# Side-chain changes in a minibinder against a bacterial response regulatory domain-containing protein

The target was a bacterial response regulatory domain-containing protein.

Target sequence: MPASGVAGRILIVDDEPANIYLLQSMLVETAGEIRGVDDSRQVEHVFAEFEPDIVLLDLHMPDPDGLEVLRRLRSARQSLGFLPVIMLTGDTGKVARNSALILGADDFLTKPLDRDEVVLRVRNLLRTRQMYVDLARANAALEEKRGRKP

Starting binder sequence: MRKLKEEDDILFFEVELKNGTVLEFELNLRPDSTDFLLRALKPPKSTDETVKEVFEIIMEVMELRKEIKRKRRQ

In silico complex, binder last:
Amino acid sequence: MPASGVAGRILIVDDEPANIYLLQSMLVETAGEIRGVDDSRQVEHVFAEFEPDIVLLDLHMPDPDGLEVLRRLRSARQSLGFLPVIMLTGDTGKVARNSALILGADDFLTKPLDRDEVVLRVRNLLRTRQMYVDLARANAALEEKRGRKP
Amino acid sequence: MRKLKEEDDILFFEVELKNGTVLEFELNLRPDSTDFLLRALKPPKSTDETVKEVFEIIMEVMELRKEIKRKRRQ
């Protein structure tokens, strides 16, 4: 259980196990812990236990599909913080991308996956996540000094 | 694979790569679960060669998990 401010935690969701293994292989330098889930029905449970700093979420999966999983993750109590989600897409058009953006996706990776693009996009969002966490911690400390009244 | 323990249906072990990198795995052995955790100690630079090596190791680990689960059902 990593404390806040340690190496990031990546959750990868894709019903095709080989895609998970490939992403894990590309990302071993980028994050401290990488968890893979190939059954979309288990994502919410694993999410709650693992507390990821970023989610890589495949769009096309058996029910619940990627958009439904995204919707469920965004509806949870933890929607108060910035939690980046990158959608993994095949060769899909603008309609699927727009739907994911409306539901709160932060970025996209197009299959077939390119190592440099994967590492770059994940690293950038993890950095943004860490900045958010640091800012939230600083604001909490400042409120304590001001007497944090109701 | 060098170190094994099992707690609560989670198998813990390590694999050392040729370059000294250690990959730690936590494999969920419950019949209905397929999730697993990967952690890298001294992670290698991400290159096409290291990606291939890590991918092949993960594949071998996943085949091992399938065999372990199969034997537990017998």

All structures and effects described here came from computational prediction, and none was measured.

## The edge strand and its surroundings

Assessment of S33M, D35S and V54I together suggested better binding than the starting design. In the binder's loop, Met33 packed against target Gln42, which serine had only grazed. On the adjoining strand, Ser35 gave up the aspartate's salt bridge to target Arg35, while in the helix Ile54 kept the valine's contact with target Ser25 and also reached Val28. The added packing may have outweighed the lost salt bridge, although no change was tested alone. This variant became the baseline, the best design so far, on which the following variants were built.

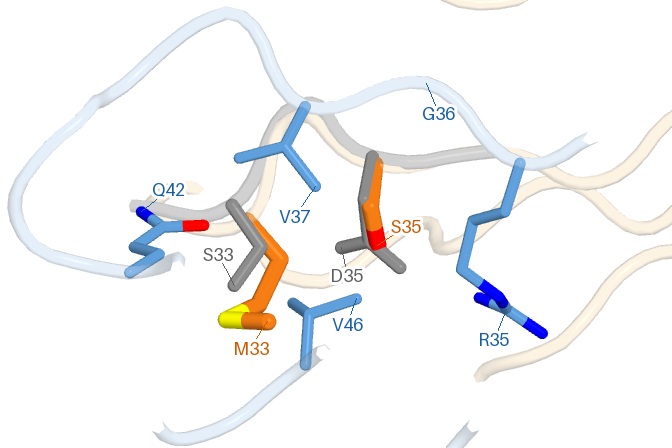
D35S and S33M near target Arg35, Gln42 and Val46, with old side chains in gray, new ones in orange and target residues in blue. Dashes in these pictures mark polar contacts in a single prediction; the discussion ignores those that don't recur across predictions.

Relative to that baseline, F12Y, L38M and R65Q lowered predicted affinity. Binder positions 12 and 65 had no stable target contact before or after, and Met38, like leucine, packed on target Gln24 and paired its backbone with Ile34. Nearby, binder Leu37 and Ala40 lost their packing on target Ile34 and Val28, respectively, but the cause could not be assigned to one change.

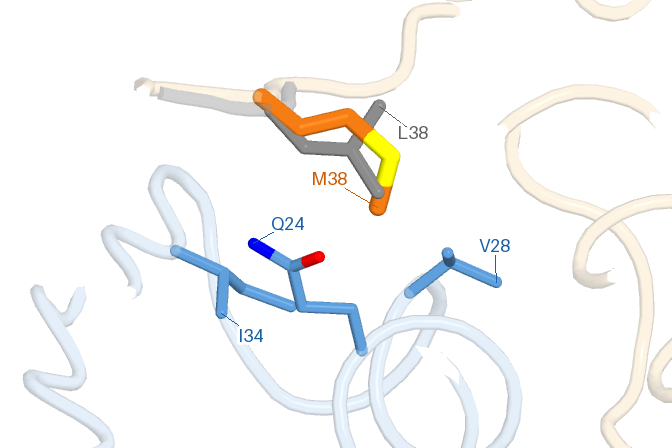
L38M beside target Gln24, Val28 and Ile34.

Carrying D32L, S35T and F36W, the binder was predicted to bind far worse, and no reliable bound arrangement emerged. In the baseline, binder Phe36 lay against target Tyr21 and Gln24 and paired its backbone with Gly36. A bulkier tryptophan may not have fitted there, though the other two changes could also have contributed.

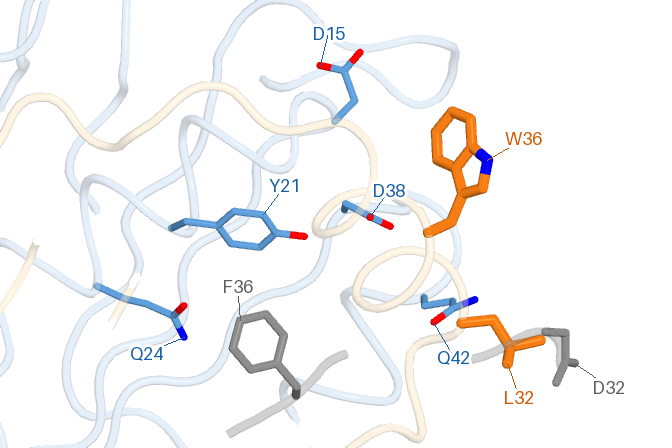
F36W and D32L, with the variant overlaid on the earlier design's pose, near target Tyr21, Gln24, Asp38 and Gln42.

## The connecting loop and the helix

The K45N variant's predicted affinity fell sharply. Binder Lys45 had only brushed target Glu29, and Asn45 formed a backbone hydrogen bond to it. However, binder Pro43 left target Val28, and binder Ser46 lost its hydrogen bond to the backbone of target Met26. A shifted loop, or the removal of a positive charge near Glu29, may explain the loss.

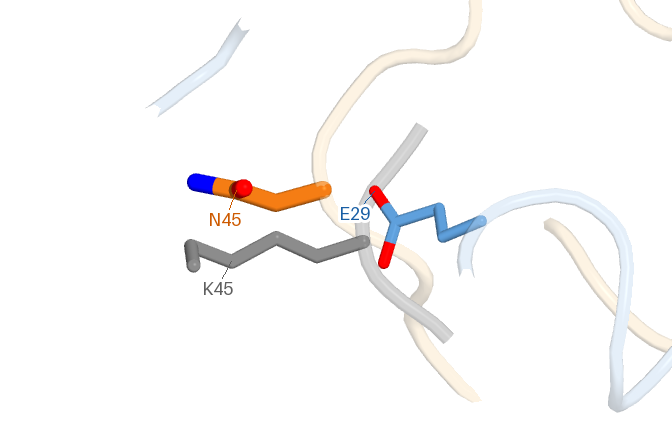
K45N beside target Glu29.

Evaluation of I58V pointed to much poorer binding. The shorter helix residue still touched target Tyr21, but binder Phe55 no longer packed on target Ala18. Removing a single carbon may have loosened this hydrophobic cluster, although the contacts changed little for so large an effect.

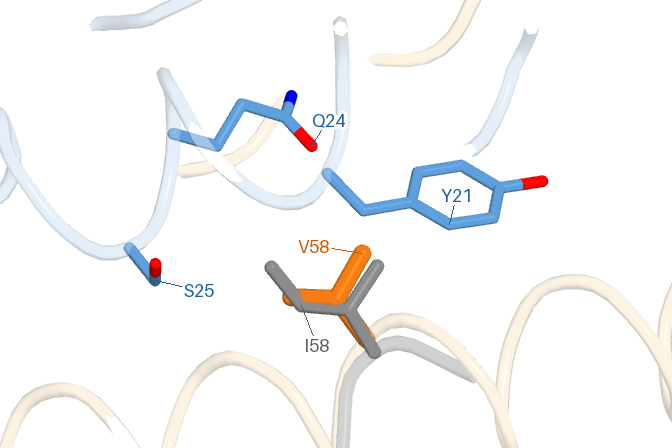
I58V near target Tyr21, Gln24 and Ser25.

Against the baseline, P43E greatly lowered modelled affinity. The binder's proline had packed on target Val28 and Glu29, whereas glutamate made no lasting contact, and binder Ser46 lost hydrogen bonds to target Met26 and Arg115. The change probably freed a loop that proline had stiffened, and it placed a negative charge near the acidic Glu29.

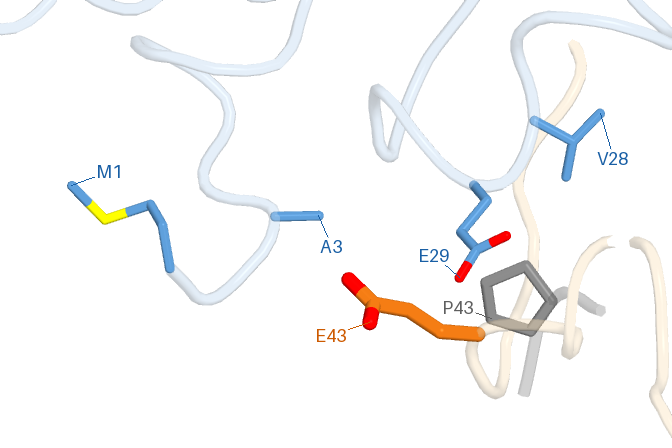
P43E near target Val28 and Glu29.

With P44R, the binder was expected to bind worse than the baseline. Proline had only skimmed target Val28 and Glu29, and arginine formed no salt bridge with the latter. Contacts appeared elsewhere, including a salt bridge from binder Glu26 to target Arg35, but binder Pro43 lost both its packing partners. Pro44 therefore seemed to matter mainly for the shape of the loop.

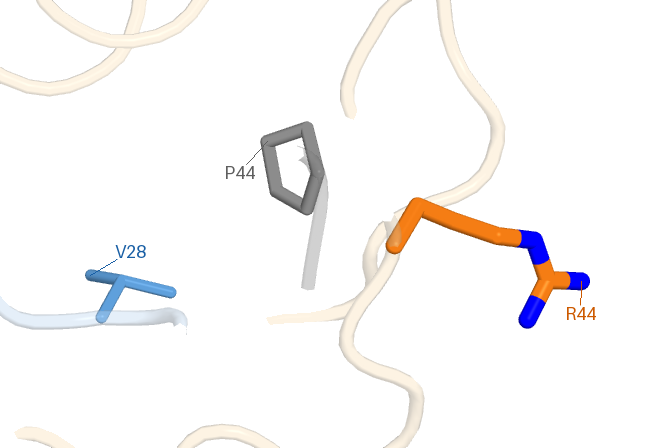
P44R beside target Val28.

## Hydrophobic contacts along the strand and helix

Computed affinity decreased steeply for the variant combining K3I, F36V and L38M. Binder position 3 stayed clear of the interface, and Met38 added packing on target Val28. Val36 made a backbone hydrogen bond to target Gln24 but lost the phenylalanine's packing on Tyr21 and Gln24 and its pairing with Gly36. Removal of the aromatic ring was the likeliest cause, though it was not isolated.

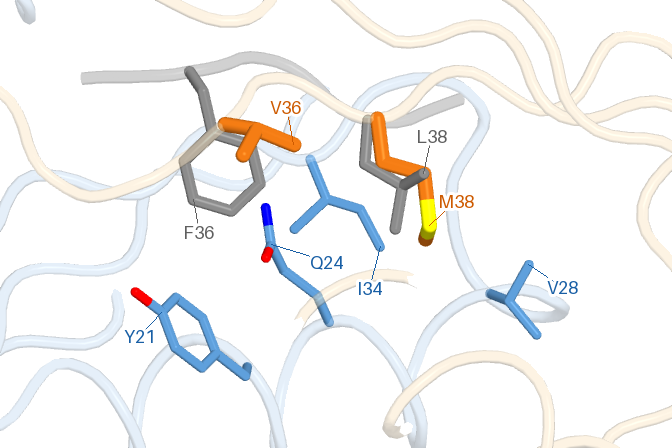
L38M and F36V near target Tyr21, Gln24, Val28 and Ile34.

Modelling I54K suggested far poorer binding and gave no dependable placement of the binder. The isoleucine in the binder's helix had rested on target Ser25 and Val28. Lysine probably brought a charge that was costly to bury at a site suited to a branched hydrophobic residue.

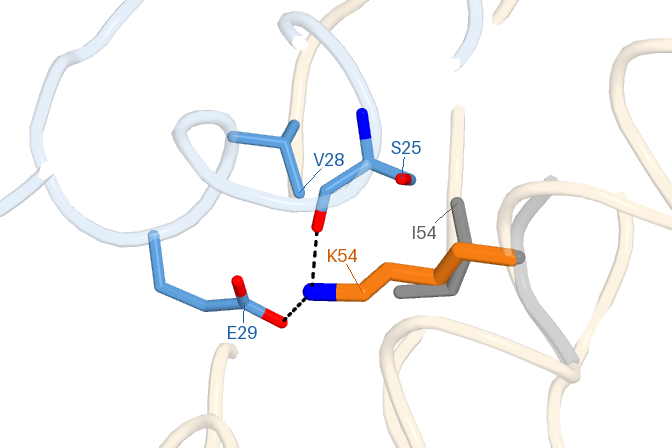
I54K near target Ser25, Val28 and Glu29.

Compared with the baseline, A40P raised predicted affinity. Late in the binder's edge strand, proline kept the alanine's packing on target Val28 and extended it to Gly32, while binder Pro44 regained contact with Val28. The ring plausibly supplied extra nonpolar surface and steadied the backbone leading into the loop. This variant became the new baseline.

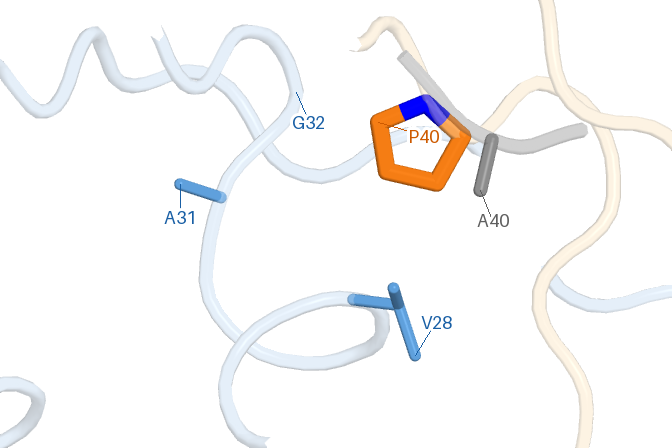
A40P beside target Val28, Ala31 and Gly32.

## The loop before the strand and the Tyr21 patch

Carrying D32G, the binder was predicted to bind much like the baseline, and the change was not retained. Binder position 32 hydrogen-bonded to target Gln42 through its backbone, which glycine could do as well as aspartate. The acidic side chain thus appeared dispensable.

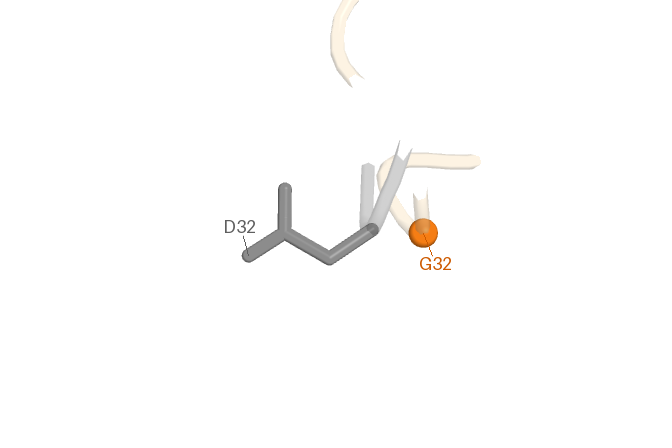
D32G, with no target residue close enough to be drawn.

The predicted affinity of the L38M, I58L and M62V variant decreased. Met38 preserved the leucine's contacts, and in the binder's helix Leu58 and Val62 both still met target Tyr21, with Leu58 also reaching Gln24. However, binder Phe36 lost its packing on target Ile20, and binder Thr34 lost contacts with target Asp38 and Gln42. Reshaping the helix face may have disturbed the neighbouring strand and loop.

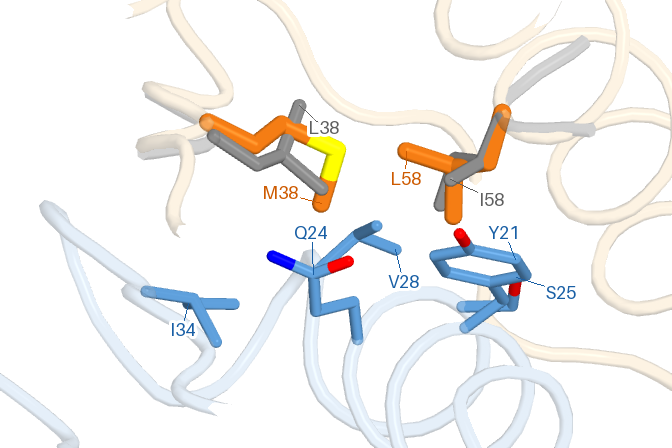
L38M and I58L near target Tyr21, Gln24, Val28 and Ile34.

Calculations on F36V, L38M and I58L indicated much poorer binding. Binder Val36 kept its backbone pairing with target Gly36 this time, but lost the ring's packing on Ile20, Tyr21 and Gln24. New contacts from binder Met38 to target Val28 and from binder Leu58 to target Gln24 did not compensate. Both variants containing F36V showed large losses, consistent with a need for phenylalanine here.

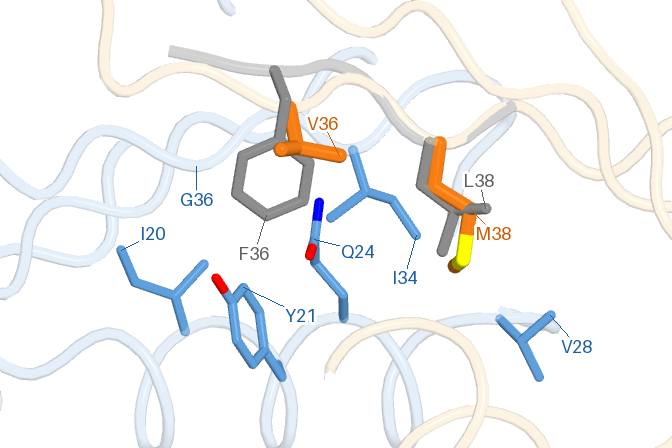
F36V and L38M near target Ile20, Tyr21, Gln24 and Gly36.

On its own, L38M kept computed affinity near the baseline and was not carried forward. Methionine, similar to leucine in size and hydrophobicity, made the same packing on target Gln24 and the same backbone pairing with Ile34. The earlier losses in variants containing L38M therefore probably arose from the accompanying changes.

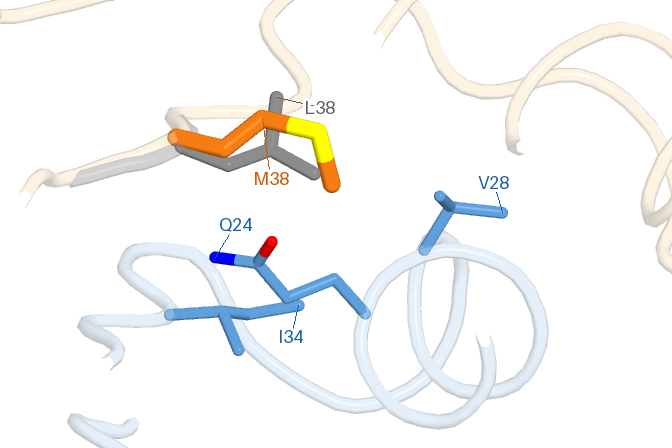
L38M alone, beside target Gln24, Val28 and Ile34.

## The scaffold and the margins of the interface

With F13I, the binder was expected to bind about as well as the baseline, which stayed in place. Neither residue at this position in the binder's second strand held a contact with the target. Binder Met33 lost its packing on target Gln42 at no evident cost, suggesting that this contact was minor.

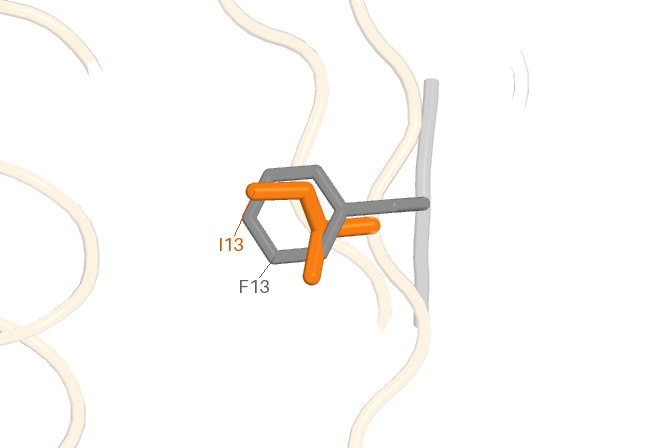
F13I, with no target residue within drawing range.

Modelled affinity decreased for the variant with S46V, I58L and L64A. Binder Val46 kept the serine's backbone hydrogen bonds to target Glu29 and Arg115 and added packing on both. Leu58 again reached target Gln24, and binder position 64 stayed out of contact. The contacts did not explain the decline, although every variant that replaced binder Ile58 had ranked below its baseline.

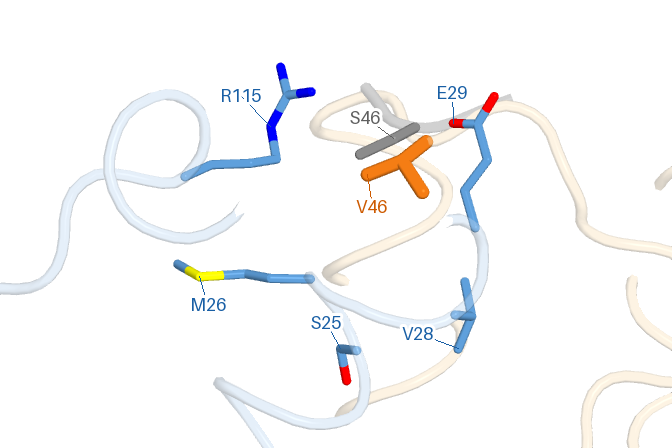
S46V near target Met26, Glu29 and Arg115.

Analysis of D32G, L38M and L41K suggested essentially unchanged binding, so the baseline stood. Binder Gly32 and Met38 preserved the existing contacts with target Gln42, Gln24 and Ile34, as they had separately. Binder position 41 did not engage the target as either leucine or lysine, which probably explained why a charge was tolerated there.

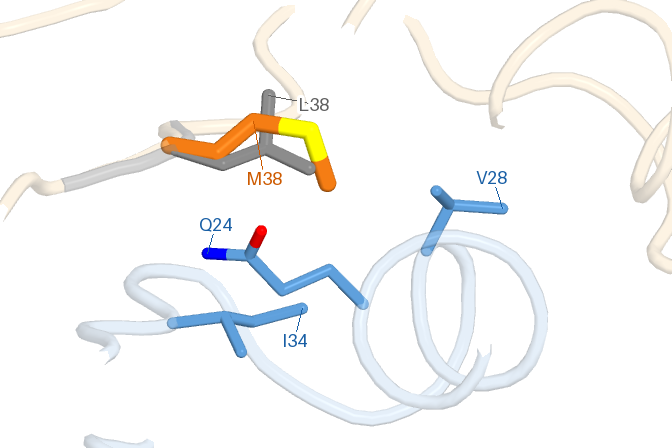
L38M in the variant with D32G and L41K, beside target Gln24, Val28 and Ile34.

## The overall interface

The best design carried S33M, D35S, A40P and V54I. It was predicted to bind far better than the starting design, with a confidently modelled interface.

Best binder sequence: MRKLKEEDDILFFEVELKNGTVLEFELNLRPDMTSFLLRPLKPPKSTDETVKEIFEIIMEVMELRKEIKRKRRQ

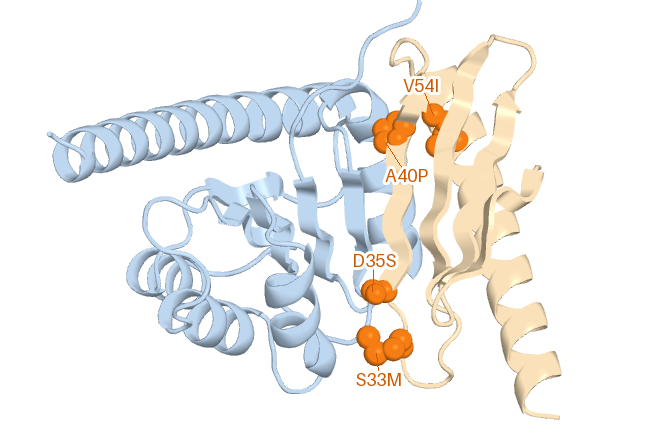
The whole final complex, with the target in pale blue, the binder in pale orange and side chains that differ from the start as orange spheres.

The predictions favored a binder that paired an edge strand with target Ile34 and Gly36 and covered the adjacent target helix with closely fitted nonpolar residues. Around target Tyr21, they favored phenylalanine at binder position 36 and isoleucine at 58, supported by Phe55, Met59 and Met62. Around target Val28, they favored a branched hydrophobic residue at binder position 54 and prolines at 40, 43 and 44, with lysine kept at 45. Salt bridges from binder Glu26, Arg39 and Asp48 to target Arg35, Glu33 and Arg115, respectively, bordered these patches, but their contribution was not tested.

Binder position 38 accepted leucine or methionine, and positions 13, 32 and 41 tolerated the substitutions tried. The predictions argued against shortening binder Ile58, charging position 54 or replacing the loop prolines with charged residues and, on evidence from combined changes only, against enlarging or shrinking Phe36.